# A minibinder meets a Bacteroidota thioesterase domain-containing protein

Our target is a thioesterase domain-containing protein from Bacteroidota.

Here is the target sequence: MNSTSESNPRLDFFRARIGQSLKDGLSPLGRWLSGTLRAVDYGQISVEFSVREDMTNPMGVLHGGAAAAIMDDVVGMMVFTLGRDYGYTSVNLNCDFLSAARLGDVLTANARVVRAGRNIIHCECQIVKSEGKIVAKCASNLIQTGVKLPE

And here is the starting minibinder: DPSARAVLRRLARELGLERVPAASVSRDDDGRLSANLDIRVELPDGRRARVFAWLSVPSPRSRRASSSFIASARDVATGEQVDLRDVRFLRRR

In silico complex, binder last:
Amino acid sequence: MNSTSESNPRLDFFRARIGQSLKDGLSPLGRWLSGTLRAVDYGQISVEFSVREDMTNPMGVLHGGAAAAIMDDVVGMMVFTLGRDYGYTSVNLNCDFLSAARLGDVLTANARVVRAGRNIIHCECQIVKSEGKIVAKCASNLIQTGVKLPE
Amino acid sequence: DPSARAVLRRLARELGLERVPAASVSRDDDGRLSANLDIRVELPDGRRARVFAWLSVPSPRSRRASSSFIASARDVATGEQVDLRDVRFLRRR
């Protein structure tokens, strides 16, 4: 088969919402970021964002902290697509801020699982502008917690 | 760049497109190439679809390497999701 046929309720939830805004999602940070889900599959997700004024510094440039928030939130959603019984929490978010994005720019955050063990998930995320220039990237490790997730 | 052209050709193959439209390729400092595509196409049945895709390919020199590919398509007029098989039909020659 050409693609994984993994299915679980959380992945199915995201698949049904491709093209929709995330402003009504479960994460308060994700609601503030207000991305649009562009594509999702098991362990992979792409979300589009517009750079708003409240994401910028006084010079109209996307704050590094806002870029980190985007990547962390998108990584969190990507981990949910794995359908695990327990929640995972980030132990690091190692970011590189590589080029400027400005008020009004359209960004895509692309995240993928690099390695998914039972205890530790290692993943990467990048933010690119519409012309393909990399604005930021990160690597992150998440660990399994004792918090059982609802179905 | 021959590596960038190869990535774009692979992206076109994954989507079933005859030609690779303009798409930007980015390169990480460790050589990984990434291509994002966000285009509009006319489907065989006359609908117009917005097709998004992301292809990420490791450097040929990388020993630990996996590629990633995801895509989606939506009807421009209605916002309804379009089966990617309808887009991939265009690659059948």
């Amino acid at each position: 088969m050409n693609s994984t046929s993994e299915s679980n309720p959380r992945l199915d939830f995201f698949r049904a919402r491709i093209g929709q805004s995330l402003k009504d999602g479960l994460s308060p940070l994700g609601r503030w970021l207000s991305g649009t889900l562009r594509a999702v599959d098991y362990g992979q997700i792409s979300v589009e964002f517009s750079v708003r004024e409240d994401m910028t510094n006084p010079m109209g440039v996307l704050h590094g902290g806002a870029a980190a928030a985007i990547m962390d939130d998108v990584v969190g959603m990507m981990v949910f697509t794995l359908g695990r019984d327990y929640g995972y929490t980030s132990v690091n978010l190692n970011c590189d801020f590589l080029s400027a994005a400005r008020l009004g720019d359209v960004l895509t955050a692309n995240a993928r699982v690099v390695r998914a063990g039972r205890n530790i998930i290692h993943c990467e995320c990048q933010i690119v502008k519409s012309e393909g220039k990399i604005v930021a990237k990160c690597a992150s490790n998440l660990i399994q917690t004792g918090v059982k997730l609802p179905e | 760049d021959p590596s960038a052209r190869a990535v774009l050709r692979r992206l076109a193959r994954e989507l079933g497109l005859e030609r690779v439209p303009a798409a930007s390729v980015s390169r990480d400092d460790d050589g990984r190439l990434s291509a994002n595509l966000d285009i509009r196409v006319e489907l065989p049945d006359g609908r117009r679809a917005r097709v998004f895709a992301w292809l990420s390919v490791p450097s040929p020199r990388s020993r630990r390497a996996s590629s990633s590919f995801i895509a989606s398509a939506r009807d421009v007029a209605t916002g309804e999701q379009v089966d990617l098989r309808d887009v991939r039909f265009l690659r059948r020659r």

Every structure and every effect on binding that follows is a computer's prediction, not a measurement.

## The third and fourth strands

We begin with two mutations on the binder's fourth strand, I70->Y and R74->V. I70 rests against the target's A39, Q44 and I45, while R74 touches target G19 and sits near the positive target R38. Together, the changes sharply decrease predicted affinity. No reliable bound arrangement emerges. Tyrosine may be too bulky for the isoleucine's place, but we cannot separate the two mutations here.

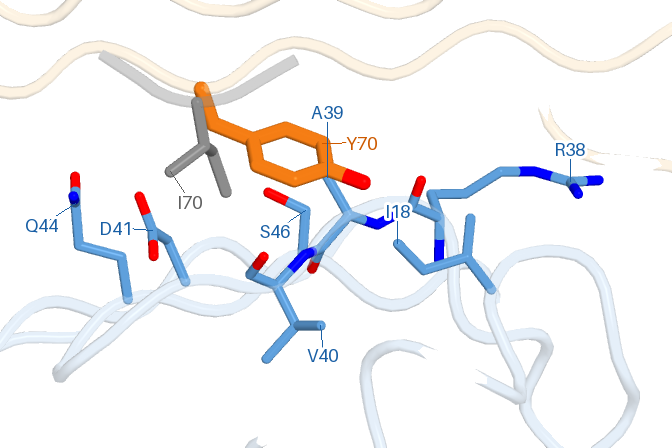
I70->Y is overlaid on the earlier pose near target A39, Q44 and S46, with the old side chain gray, the new one orange and target residues blue. Throughout, dashed lines are the polar contacts of just the one model drawn; a bond that most other predictions lack is treated as absent in the text.

Back on the starting design, we try R50->K and I70->F. R50, on the third strand, forms a salt bridge with target E48, and I70 again lies against target A39, Q44 and I45. The modelled interaction suffers badly, and the binder cannot be placed with confidence. Both mutants put an aromatic ring at position 70, which suggests crowding, although lysine might also reach target E48 less well.

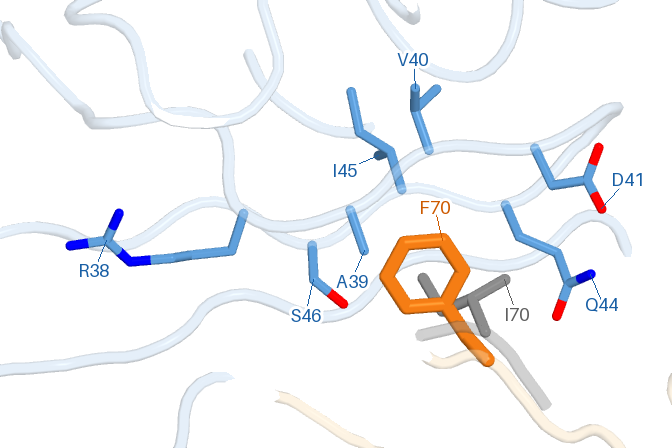
I70->F is overlaid on the earlier pose, beside target A39, Q44 and I45.

Now take R27->I, R50->Y and S68->Q. R27 grazes target I134, R50 pairs with target E48, and S68 brushes target Q44 and R112. With this mutant, binding is expected to be strongly disfavoured. We have no trustworthy complex to inspect. Tyrosine cannot supply the positive charge for that salt bridge, which is one plausible cost.

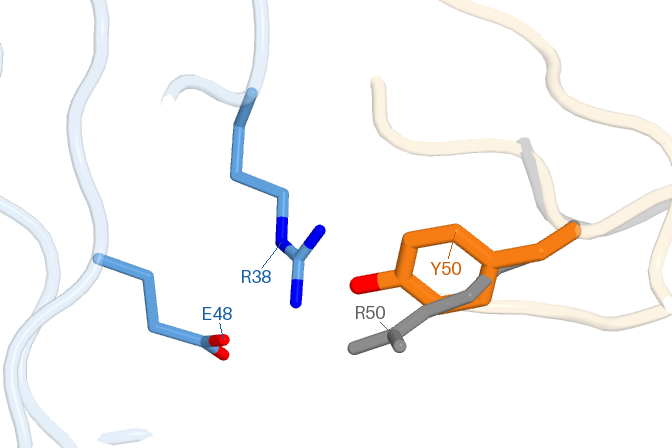
R50->Y is superimposed on the earlier pose, with target R38 and E48.

## The loops and their neighbouring strands

Next come L17->A and S24->P, both in loops. L17 has no lasting contact with the target. S24 lies against target E131 and G132 and hydrogen-bonds to the backbone of that glutamate. The pair strengthens predicted binding, and this becomes the best design so far.

Proline gives up the hydrogen bond but stays against target E131. Elsewhere, binder S26 gains a hydrogen bond to the backbone of target G132, binder S68 settles against target R112, and binder R74 meets target I18. Proline restricts the backbone, so it may hold the loop in a useful shape, though L17->A could also contribute.

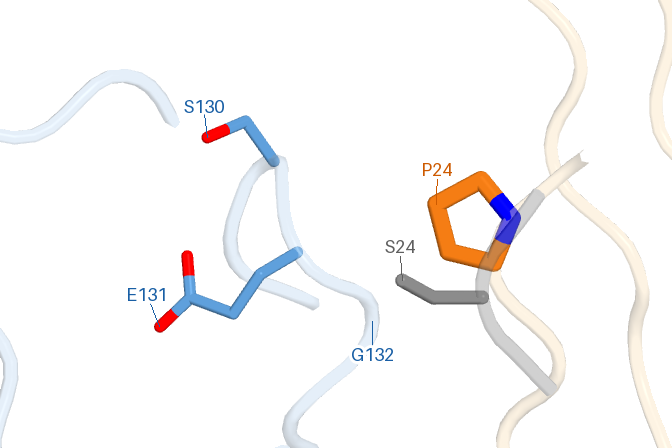
S24->P appears beside target S130, E131 and G132.

Carrying both forward, we add E14->I and S68->M. E14, in the first helix, only skims target M1, while S68 now hydrogen-bonds to target Q44 as well as touching target R112. The computed verdict is strongly unfavourable, with no dependable placement of the binder. Methionine is longer than serine and lacks its hydroxyl, so crowding or a lost bond could explain it, but the helix mutation may matter too.

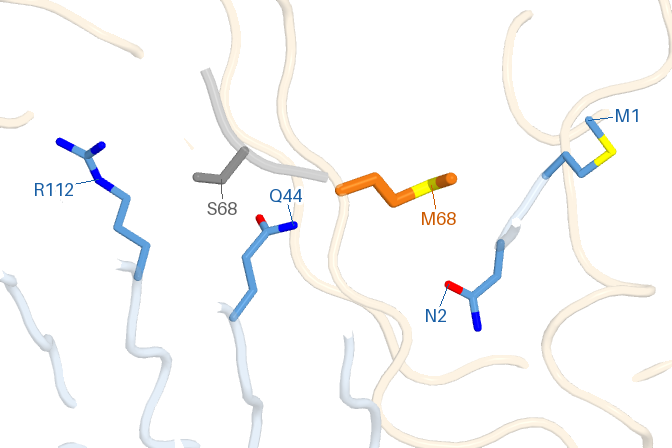
S68->M is laid over the earlier pose, near target M1, Q44 and R112.

What about V57->L with Q81->R? V57, on the third strand, makes no consistent target contact, and the loop residue Q81 lightly touches target R15 and I18. These changes leave predicted affinity about where it was, so we keep neither. The new arginine finds no steady partner, nor does the leucine, and binder R74 loses its contact with target G19.

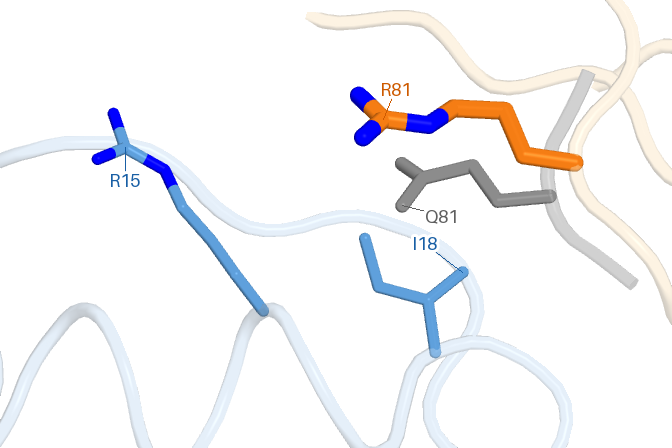
Q81->R is shown with target R15 and I18.

The next mutant combines E14->N, P24->F and F69->L. E14 grazes target M1, P24 leans on target E131, and F69 hydrogen-bonds through its backbone to target Q44. The predicted interaction suffers greatly, and no convincing complex forms. A backbone bond needs no particular side chain, so I would suspect a change in loop or strand shape, without being able to single out one mutation.

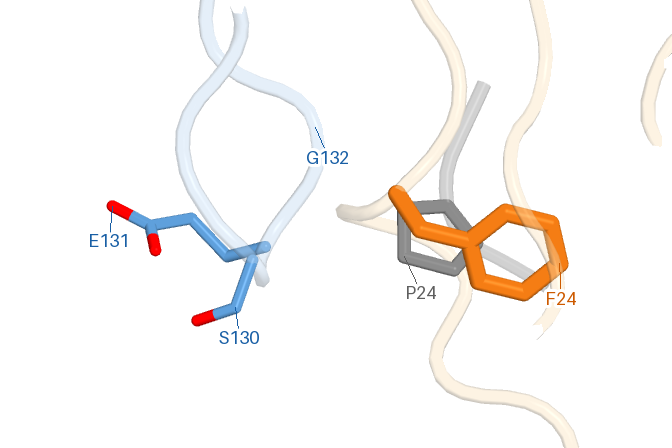
P24->F is shown near target S130, E131 and G132.

Now consider P24->H, F52->L and S68->N. P24 touches target E131, and S68 contacts target Q44 and R112. F52, on the third strand, spreads across target R38, A39, S46 and T108. Binding is predicted to be heavily disfavoured, and the binder's position becomes uncertain. Leucine probably covers that patch less fully than a flat ring, but we have also removed the rigid proline and the small serine.

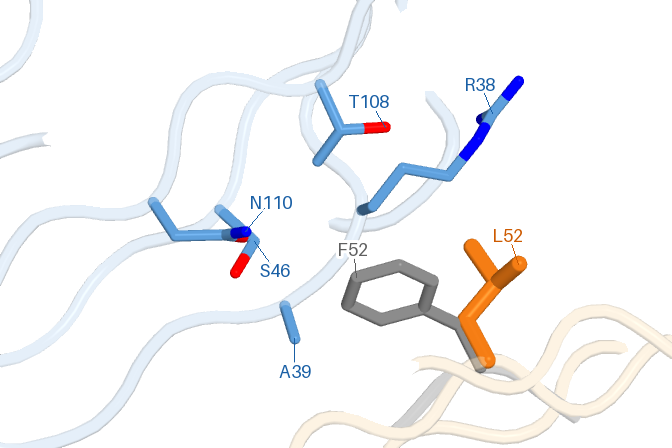
F52->L is overlaid on the earlier pose, among target R38, A39, S46 and T108.

Two familiar mutations now come together, R74->V and Q81->R. In the best design so far, R74 lies against target I18 and G19 and hydrogen-bonds to the backbone of the former, while Q81 just reaches target R15 and I18. This combination strengthens modelled binding, and we carry both forward.

The valine only brushes target I18 and G19, but binder R81 now rests on target I18 and hydrogen-bonds to the backbone of target R15. Meanwhile, binder S34 loses its bond to target Q126. Remember that R81 found no partner while position 74 was still arginine. Perhaps the smaller, uncharged valine makes room for it. The result also points to the tyrosine as the likelier problem in our first mutant.

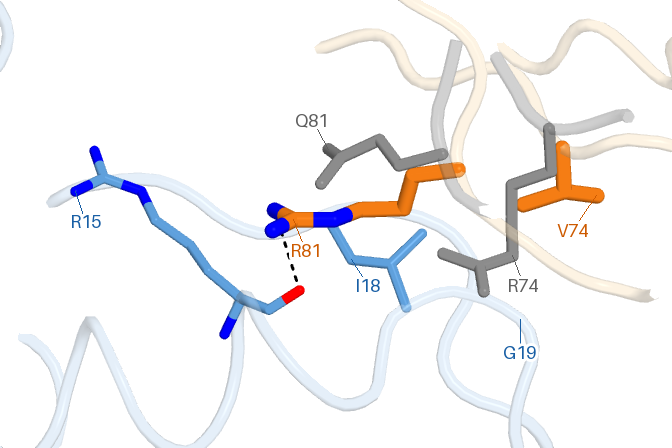
R74->V and Q81->R appear with target R15, I18 and G19.

## Behind and along the binding face

We turn to V20->I, in a loop, and V57->L. Neither valine has a stable contact with the target. The computed effect on binding is unfavourable. The new side chains do not engage the target either, yet binder R50 loses its salt bridge to target E48, and binder S72 and R81 lose their hydrogen bonds to the target backbone. Gains elsewhere, including a salt bridge from binder D30 to target K137, apparently do not compensate. Added bulk may be shifting the binding face indirectly.

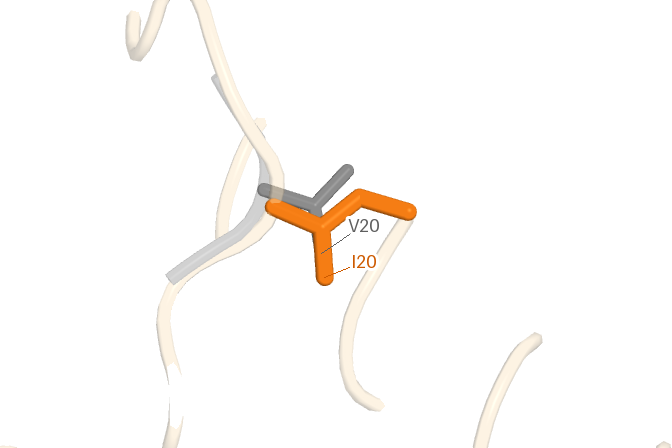
V20->I is shown, with no target residue close enough to draw.

From the best design so far, we try those same mutations, V20->I and V57->L, plus L33->V on the second strand. None of the original residues holds on to the target. This time predicted affinity decreases steeply. The replacements make no steady target contact, but binder R81 loses its hold on target R15 and I18 while lying near the former's positive charge, and binder W54 leaves target A111. Since only L33->V distinguishes this mutant from the previous one, it accounts for the further drop, possibly by disturbing the binder's own packing.

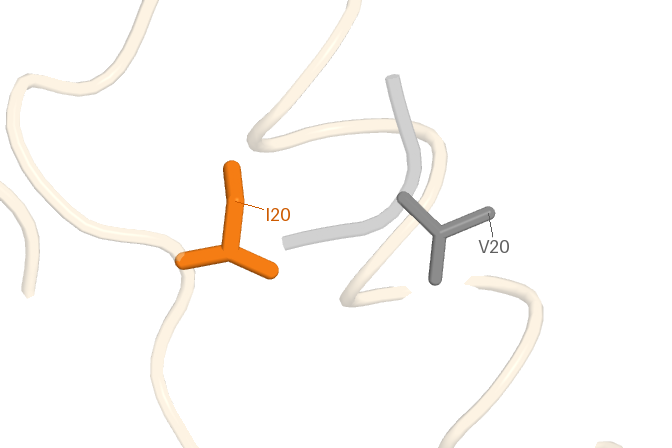
V20->I is shown with the old binder laid onto the new pose and no target residue within drawing range.

Next we pair V57->L with the loop mutation S62->R, again replacing residues without regular target contacts. The modelled interaction is essentially unaffected, and neither mutation is kept. The new side chains find no lasting partners on the target, which fits that result.

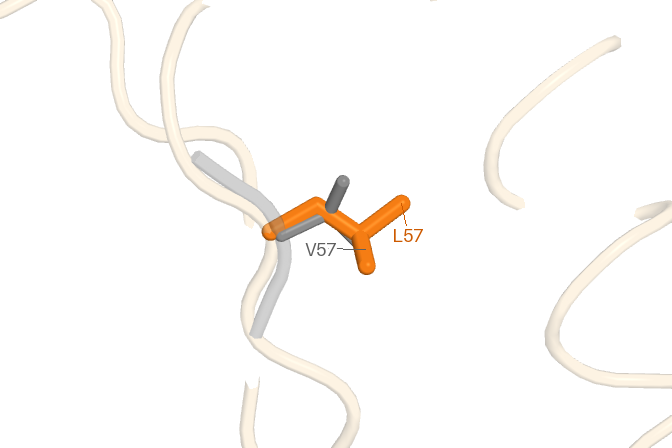
V57->L is shown, with no target residue near enough to include.

Now to D28->K and D29->E, where the first strand runs into a loop. Both aspartates form salt bridges with target K137, and D29 also lies near the negative target D96. In this mutant, interaction is expected to be severely disfavoured, and we get no credible bound structure. Putting a lysine opposite target K137 probably turns attraction into repulsion, although the longer glutamate may fit poorly as well.

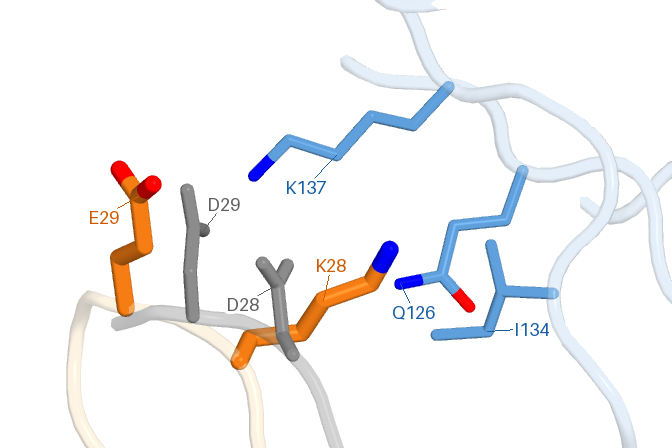
D28->K and D29->E are overlaid on the earlier pose, near target Q126, I134 and K137.

Take S3->A, in the first helix, together with V57->L. Neither original residue steadily touches the target. The predicted effect is roughly neutral, so the best design so far stands. Both positions remain uninvolved. Binder S34 regains its hydrogen bond to target Q126, and binder D38 and R50 engage target R38, so extra contacts do not always bring a better prediction.

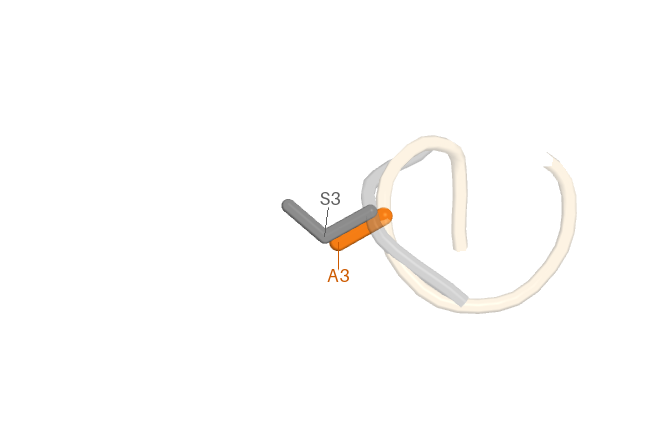
S3->A is shown, with no target residue in drawing range.

Then we have F52->R and G79->N. F52 covers target R38, A39, S46 and T108, while G79, in a loop, grazes target I18. These mutations greatly weaken predicted binding, leaving the complex unresolved. Arginine would trade the ring for a positive charge beside target R38. Both mutants that remove F52 fare badly, which suggests the ring matters, though neither changes it alone.

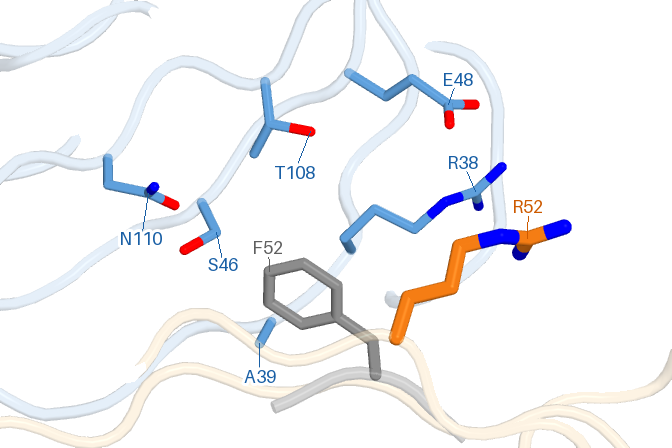
F52->R is superimposed on the earlier pose, among target R38, A39, S46 and T108.

Now combine S3->A with the loop mutations R61->S and S62->R. None of the three old residues keeps contact with the target. Together, the changes increase predicted affinity, and we keep them all. The new residues make no steady target contacts, while binder N36 loses its hydrogen bond to target N110 and binder W54 slips off target A111. The contacts do not explain this gain.

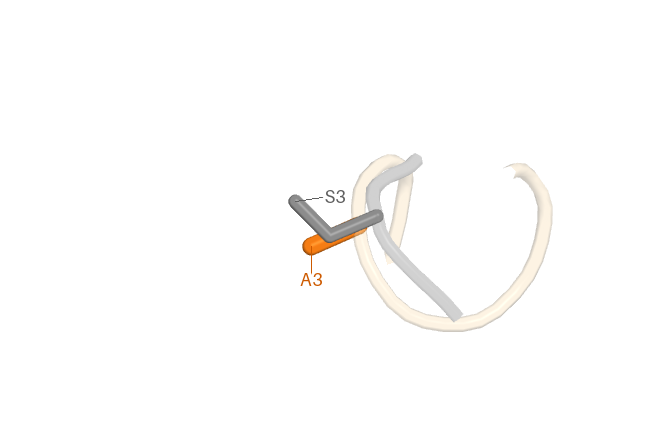
S3->A appears with no target residue close enough to be drawn.

## The whole interface

That mutant is our overall best, with a confidently modelled interface and far better predicted binding than the start. It carries S3->A, L17->A, S24->P, R61->S, S62->R, R74->V and Q81->R.

Here is its sequence: DPAARAVLRRLARELGAERVPAAPVSRDDDGRLSANLDIRVELPDGRRARVFAWLSVPSPSRRRASSSFIASAVDVATGERVDLRDVRFLRRR

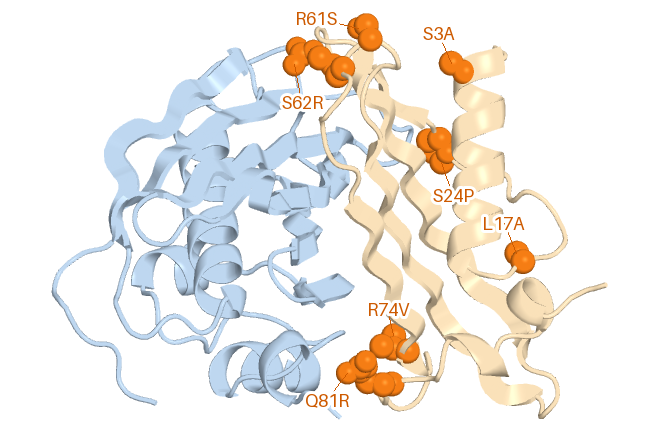
The final complex has the target in pale blue, the binder in pale orange and the side chains that differ from the start as orange spheres.

So what does this target want? At the centre, the predictions favour a nonpolar strand surface. The binder's F52 ring covers target R38, A39, S46 and T108, its W54 lies on target N110 and R112, and its branched I70 fits against target A39 and Q44 through S46. Small polar residues border these, with binder S66, S68 and S72 hydrogen-bonding to target R112, Q44 and the R38 backbone, respectively.

Around that centre, the favoured designs match charges, with binder D28 and D29 facing target K137, binder R50 facing target E48, and binder D38 facing target R38. At the edges, they have proline at binder position 24, and a small valine at 74 paired with an arginine at 81 that reaches the target backbone.

Because the mutations come in groups, the warnings are inferences. The predictions steer us away from aromatic rings at binder position 70, larger side chains at 68, replacing P24 or F52, and reversing the charge at 28. They also favour keeping binder L33, and probably V20, which seem to support the interface without being part of it.